Engineer: The target is a STAS/SEC14 domain-containing protein from Gammaproteobacteria.

Target sequence: MLRIAPFKSDAEHVVPLEVDGEIGAQDFSNIVSTIEKRLEQHDTLRLYVEIKSLGGMSASTVFSELKDSIKHWDRFDKLAVVTDVEGVRTATTVIDKLAPKLECKTYRFDERESARQWVTA

Starting minibinder: DSSSSWSDEEWKEFDKMQDELIEKAEELKKKARKSGDKKLMDKVYDIAFLLFAINIFAASSDEPFEDYKELLEEIRSIIEEAMQ

Predicted structure:
Amino acid sequence: MLRIAPFKSDAEHVVPLEVDGEIGAQDFSNIVSTIEKRLEQHDTLRLYVEIKSLGGMSASTVFSELKDSIKHWDRFDKLAVVTDVEGVRTATTVIDKLAPKLECKTYRFDERESARQWVTA
Amino acid sequence: DSSSSWSDEEWKEFDKMQDELIEKAEELKKKARKSGDKKLMDKVYDIAFLLFAINIFAASSDEPFEDYKELLEEIRSIIEEAMQ
């Protein structure tokens, strides 16, 4: 499941996402719709992503949805990833090299309040 | 302690393929910046997020390395087409 999660009520420039298990096409459609609405009200957005579980998910399915569905990546200036999944820190190297306007940081779940503060700042 | 079942040699190949793709994507980024072509720069961002997602899934997936190799090869094709 990929969904818009609860966040701080006064931080509308932050799109808070939760990933917990299998992601479907409707989940991507809902996220795209939310991003497009918030870009009507804000010049740039930020992403806060909690990854609780990736089980039951096909990498090729998510790859296809990302390739065709999500645009406006240049309109984001911060990405906070909260997860206890190993190896995620290596993934941020790609963002640092190819998308330098986007700051990307990883946090463990016991650090998630720090992630929320950083991404809102 | 990856949740992936890949061998050490498969992980080395994965890392090598990604490094090569990042180098090619940086060449595309340089071309996009020199030309001022926003569509090319948008393509660089797309590639960055596709590689980012592949890394996240590889860290926890039980899927075979060959499935990920096919995804990396698709990214190579995207870069090569954009460089034309």

Analyst: Every structure and outcome here is predicted, with no binding measurements behind it.

Engineer: What happens with Ala25Met + Ile56Ala, in the binder's first and second helices?

Analyst: Predicted binding is weaker than for the starting design. Met25 rests against the target's Leu98, as alanine did. Ala56 touches target Val88 where isoleucine reached Ile51, and the binder's Phe52 loses target Leu79. The smaller side chain may leave a hydrophobic patch underfilled, though either mutation could be responsible.

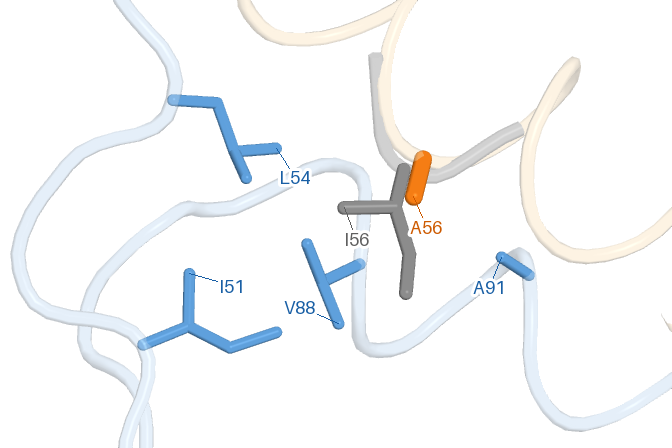
Ile56Ala near target Ile51, Leu54, Val88 and Ala91, with the old side chain gray, the new one orange and target residues blue. Dashes in these pictures mark polar contacts in a single prediction; the text counts only contacts that most of the models share.

Engineer: Back on the starting design, what about Glu26Lys + Phe52Arg + Glu74Tyr, one in each helix?

Analyst: That is far inferior by the score, and no reliable bound arrangement emerges. Originally, Phe52 nestles among the target's Leu79, Ala91, Ile95 and Cys104, Glu74 forms a salt bridge with target Lys67, and Glu26 only grazes the target. Burying arginine's charge in a nonpolar pocket is a plausible cause, but the other mutations may contribute.

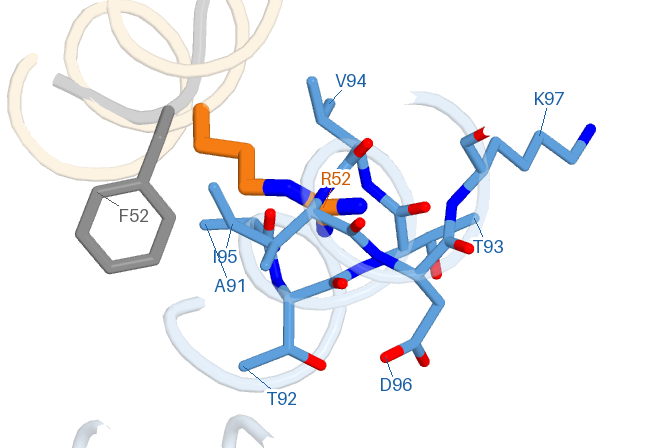
Phe52Arg laid onto the earlier design's pose, beside target residues Ala91 through Lys97.

Engineer: How does Ala25Leu + Phe49Leu fare?

Analyst: Predicted affinity falls sharply. Position 25 still meets the target's Leu98. In the second helix, Leu49 keeps target Trp73 but trades Leu102 for Ile95, while the binder's Ile22, Tyr45 and Phe57 each lose a partner. A flat aromatic ring may fit beside Trp73 better than leucine, or the added bulk at 25 may shift the binder.

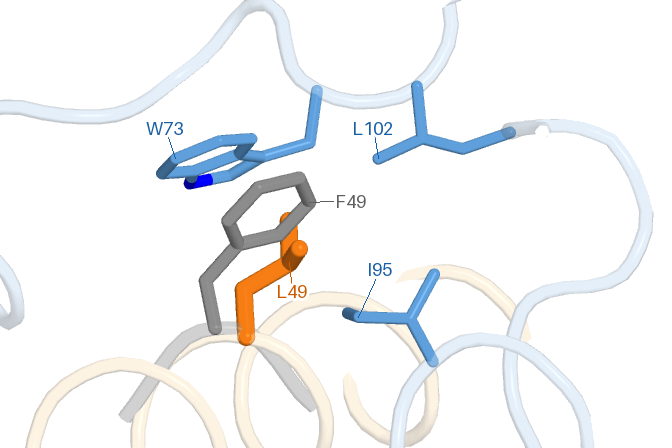
Leu in place of Phe49, with target Trp73, Ile95 and Leu102.

Engineer: And Leu51Pro + Glu63Asp?

Analyst: It comes out far behind in the prediction, with no dependable docking to inspect. Leu51 had leaned on the target's Val94, and Glu63, in the loop after the second helix, had hydrogen-bonded to the backbone of target Ala59. Proline lacks the amide hydrogen a helix needs, so it probably distorts the main binding helix. The shorter aspartate might also miss its hydrogen bond.

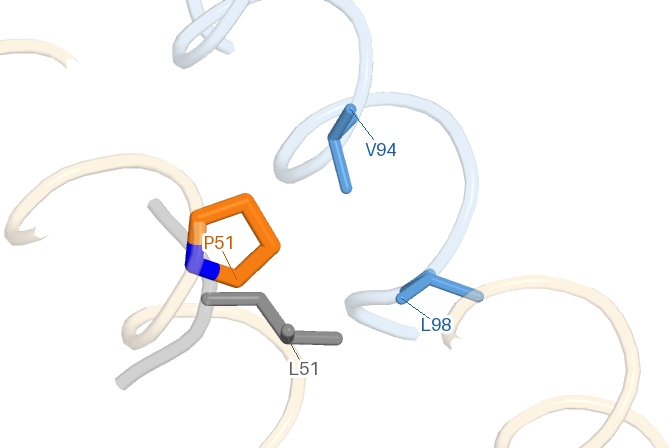
Leu51Pro beside target Val94 and Leu98.

Engineer: What does Lys29Ile + Phe52Leu + Leu71Val do?

Analyst: Predicted binding weakens. In the first helix, Ile29 replaces a hydrogen bond to the backbone of target Lys97 with a contact to Leu98. In the third, Val71 retains target Ala59, Ser60 and Phe63. Leu52 holds target Ala91 and Ile95 but no longer reaches Leu79 or Cys104, suggesting that this pocket needs size as well as hydrophobicity.

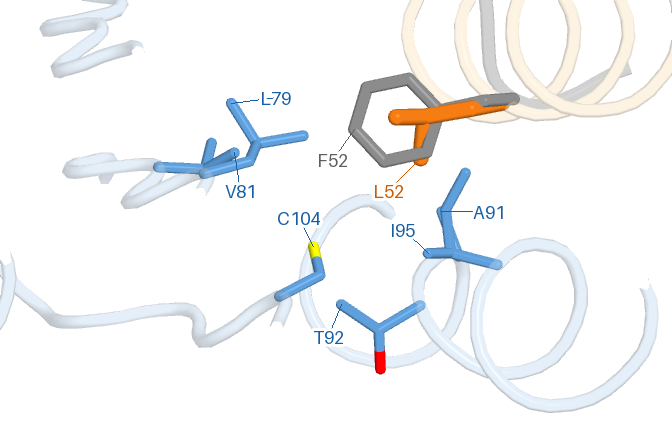
Phe52Leu among target Leu79, Val81, Ala91, Thr92, Ile95 and Cys104.

Engineer: Next is Ala25Ser + Asn55Pro.

Analyst: This pair is inferior by the score. Ser25 stays against the target's Leu98, but Pro55 gives up asparagine's contact with target Ala91. Along the same helix, Phe49, Ile54 and Ile56 lose their respective target partners Leu102, Phe63 and Ile51, although some contacts form elsewhere. That pattern would fit proline disturbing the helix.

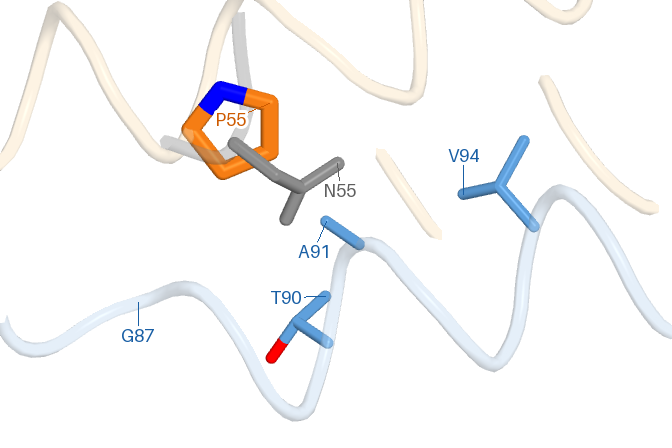
Asn55Pro near target Gly87, Thr90, Ala91 and Val94.

Engineer: What about Leu50Tyr + Phe52Arg, both in the second helix?

Analyst: Predicted affinity drops a long way. Tyr50 keeps the target's Leu66 and Lys67 but loses Phe63. Arg52 forms a salt bridge with target Asp96 while leaving Leu79 and Ala91, and the binder's Leu51 comes off target Val94. The new charge pair apparently cannot repay the lost hydrophobic packing. Both designs with Arg52 fare very poorly, though neither isolates it.

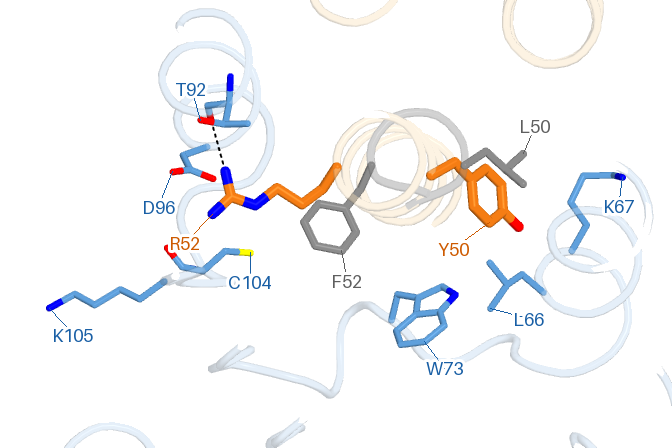
Phe52Arg and Leu50Tyr, with target residues including Leu66, Lys67, Asp96 and Cys104.

Engineer: How about Lys29Leu + Asp46Lys?

Analyst: Predicted binding is stronger, making this the best design so far. Leu29 exchanges the hydrogen bond to target Lys97 for nonpolar contact with Leu98 and Pro100. In the second helix, Asp46 hardly reached the target, whereas Lys46 lies along its Lys67 and Trp73 and hydrogen-bonds to the Lys67 backbone. The binder's Asp42 also gains hydrogen bonds to the backbone of target Trp73 and Asp74, while Glu74 loses its salt bridge. Either mutation could supply the gain, and both carry forward.

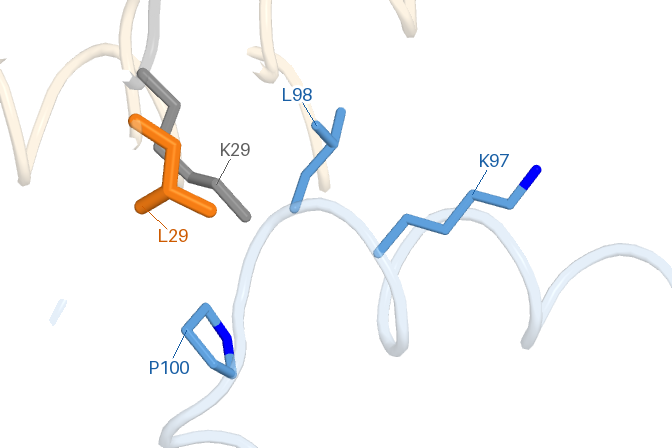
Lys29Leu next to target Lys97, Leu98 and Pro100.

Engineer: On that new background, what comes of Lys38Gly + Lys46Asp + Phe57Tyr, all in the second helix?

Analyst: They come out behind in the prediction. Lys38 only brushed the target's Asp74, and glycine has no lasting contact. Asp46 hydrogen-bonds to target Trp73 but lets go of Lys67, and the binder's Asp42 loses its hydrogen bonds to the target backbone. Tyr57 keeps target Leu54, Ala59 and Val62 but loses Met57. Reverting position 46 may matter, as may adding a hydroxyl to a nonpolar site or loosening the helix with glycine.

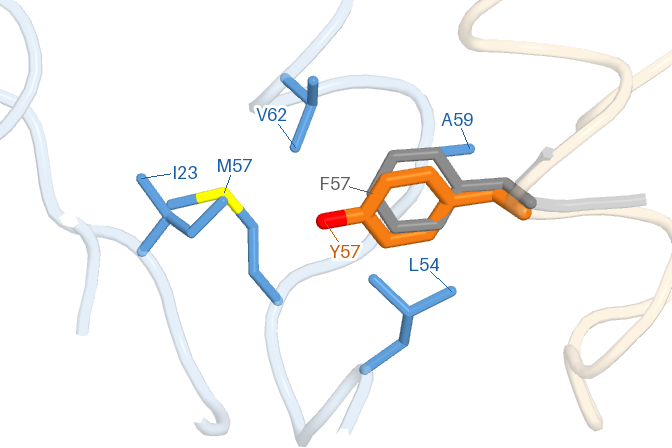
Phe57Tyr with target Ile23, Leu54, Met57, Ala59 and Val62.

Engineer: And if the step is Lys46Glu + Glu63Arg?

Analyst: Predicted affinity falls relative to the best design so far. Glu46 still touches the target's Trp73, but its carboxylate cannot donate a hydrogen bond to a backbone carbonyl as lysine can, and the Lys67 link disappears. Arg63 loses the hydrogen bond to target Ala59 and merely skims Met57. Each charge reversal thus removes a backbone anchor, which probably explains the decline.

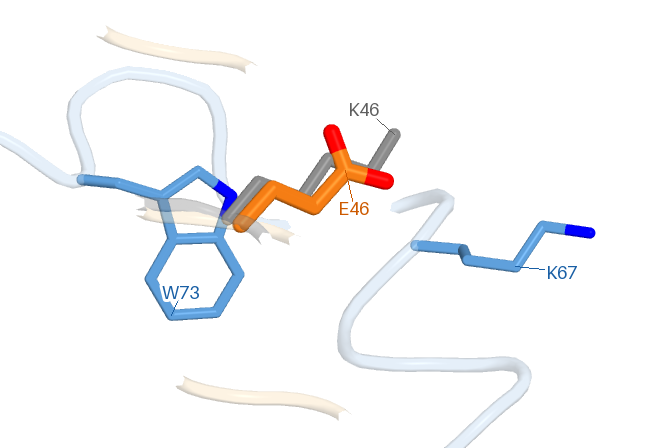
Lys46Glu beside target Lys67 and Trp73.

Engineer: What follows from Tyr45Met + Phe49Leu + Phe57Val?

Analyst: The design is inferior by the score. Tyr45 had spanned the target's Trp73, Asp74 and Ala99 through Lys101, hydrogen-bonding to the Lys101 backbone, but methionine keeps only Trp73 and Ala99. Leu49 loses target Leu47 and Leu102, and Val57 loses Leu54 and Val62. These second-helix rings seem to cover surface that the aliphatic replacements cannot, though their separate contributions are unknown.

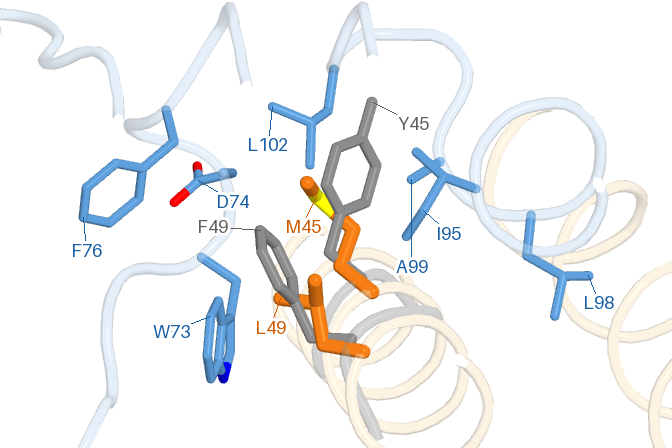
Tyr45Met and Phe49Leu, with target residues including Trp73, Asp74, Ala99 and Leu102.

Engineer: Where does Ile22Glu + Glu63Asn + Ile75Met land?

Analyst: Far behind in the prediction. In the first helix, Glu22 turns a packing contact with the target's Lys97 into a salt bridge. Asn63 loses the hydrogen bond to target Ala59, and Met75, in the third helix, stays on target Phe63. An exposed salt bridge often gains little because water competes for both charges, but these contacts do not fully explain so large a drop.

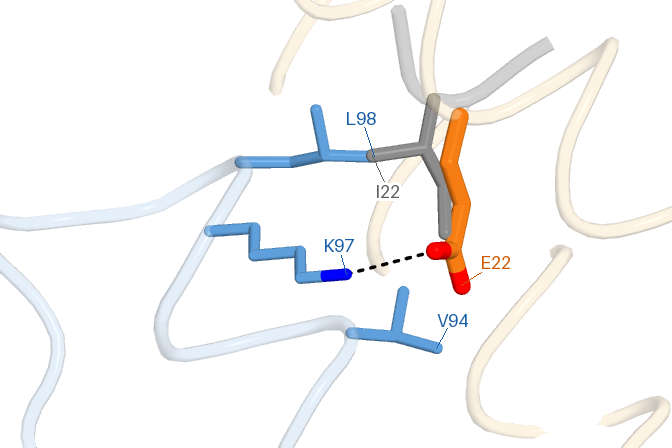
Ile22Glu near target Val94, Lys97 and Leu98.

Engineer: What about Asp42Met + Ile56Val?

Analyst: Predicted binding is about the same, so neither mutation is kept. Met42, in the second helix, touches the target's Trp73 and gives up aspartate's hydrogen bonds, but it also removes a negative charge near target Asp74. Those effects may cancel. Val56 retains target Val88 and loses Ala91, so a slightly smaller branched residue appears tolerable in this combination.

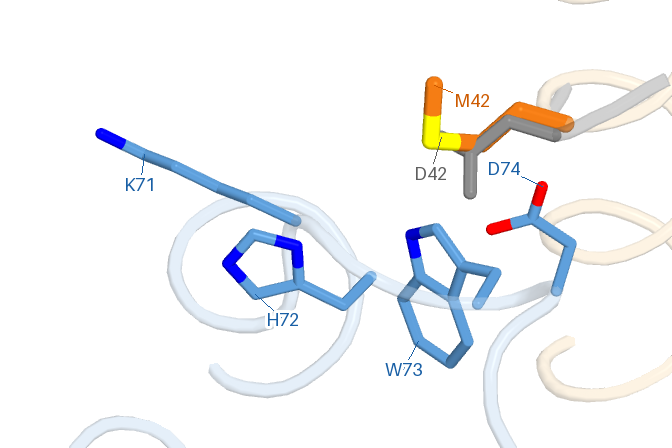
Asp42Met beside the target loop of Lys71, His72, Trp73 and Asp74.

Engineer: How does Glu26Asp + Ile47Ala compare?

Analyst: Predicted affinity goes down. Glu26 had lain against the target's Leu98, which the shorter aspartate scarcely reaches. Ile47 had only a marginal contact with Leu98, and alanine has no stable one. The binder's Ile56 also loses target Val88. These modest changes leave the cause unclear, though Ile47 might support the binder's own fold.

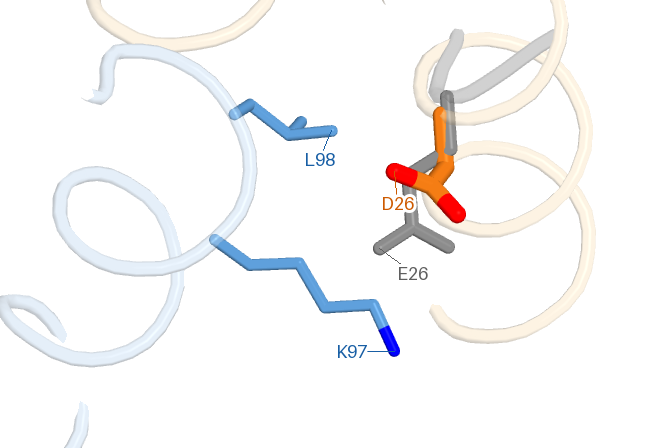
Glu26Asp with target Lys97 and Leu98.

Engineer: And Phe49His + Ile56Ala?

Analyst: The prediction puts it behind the best design so far. His49 keeps the target's Trp73 and picks up Ile95, but loses Leu47 and Leu102. Its smaller, polar ring probably suits those leucines poorly. Ala56 keeps target Val88 without Ala91, and the binder's Phe52 again loses target Leu79, as it did in the earlier step with Ala56.

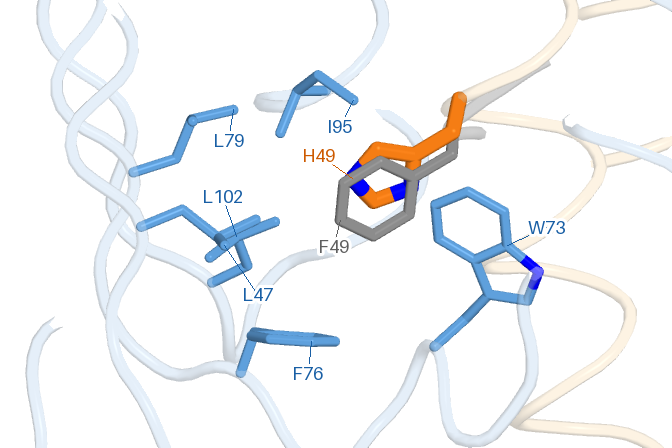
Phe49His among target Leu47, Trp73, Phe76, Leu79, Ile95 and Leu102.

Engineer: What does Asp42Asn + Asn55Gln + Tyr68Phe give?

Analyst: It is superior by the score, and all three mutations are kept. Asn42 preserves the hydrogen bonds to the backbone of target Trp73 and Asp74, adds one to the Lys71 backbone, and carries no charge to repel Asp74. Unlike methionine, it removes the charge while still hydrogen-bonding. Gln55 remains on target Ala91, and Phe68, in the third helix, remains on target Ala59. The contacts point to Asn42, but its effect is not isolated.

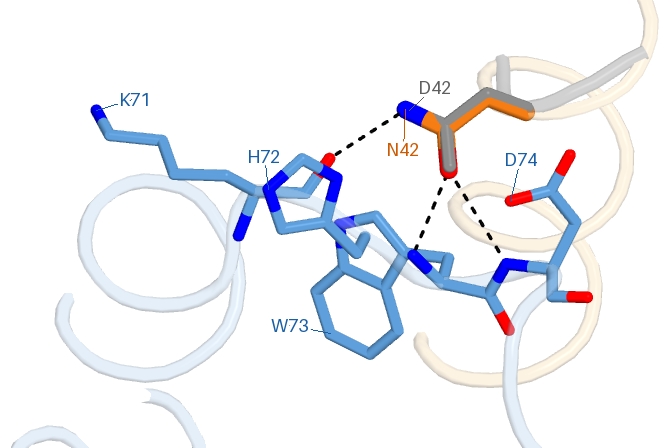
Asp42Asn with target Lys71, His72, Trp73 and Asp74.

Engineer: Which design is best overall?

Analyst: That last one, which carries Lys29Leu + Asp42Asn + Asp46Lys + Asn55Gln + Tyr68Phe. It is far ahead of the start in the prediction, and its interface is modelled with confidence.

Final sequence: DSSSSWSDEEWKEFDKMQDELIEKAEELLKKARKSGDKKLMNKVYKIAFLLFAIQIFAASSDEPFEDFKELLEEIRSIIEEAMQ

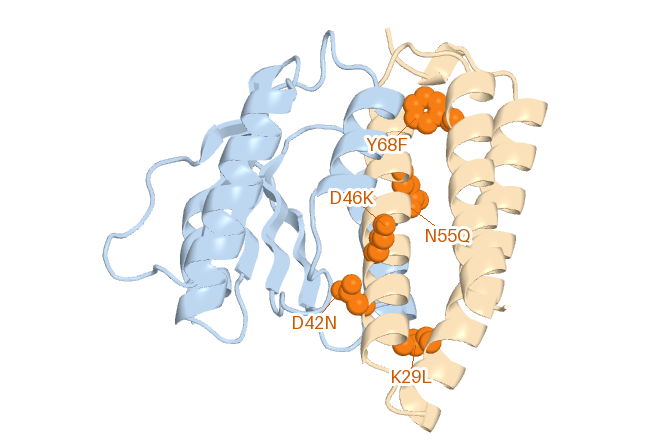
The final complex, with the target pale blue, the binder pale orange and side chains that differ from the start as orange spheres.

Engineer: So what does this target want from a binder?

Analyst: The predictions favor an unbroken second helix bearing large hydrophobic side chains. Phe52 fills the pocket around the target's Leu79, Ile95 and Cys104, Phe49 and Tyr45 lie against target Trp73, and Phe57 covers target Leu54, Met57 and Val62. The binder's Leu50, Ile54, Leu71 and Ile75 gather around target Phe63, while Leu51 and a branched residue at 56 meet target Val94 and Val88. A small Ala25 and a nonpolar Leu29 sit against target Leu98.

Around that core, the predictions favor hydrogen bonds to the target's backbone: a neutral amide at binder position 42, lysine at 46 and glutamate at 63. They disfavor proline in the second helix, smaller or more polar replacements for its aromatic residues, alanine at 56, acids at 46, and salt bridges gained at the expense of packing. Since every step combines mutations, each single-position preference remains an inference.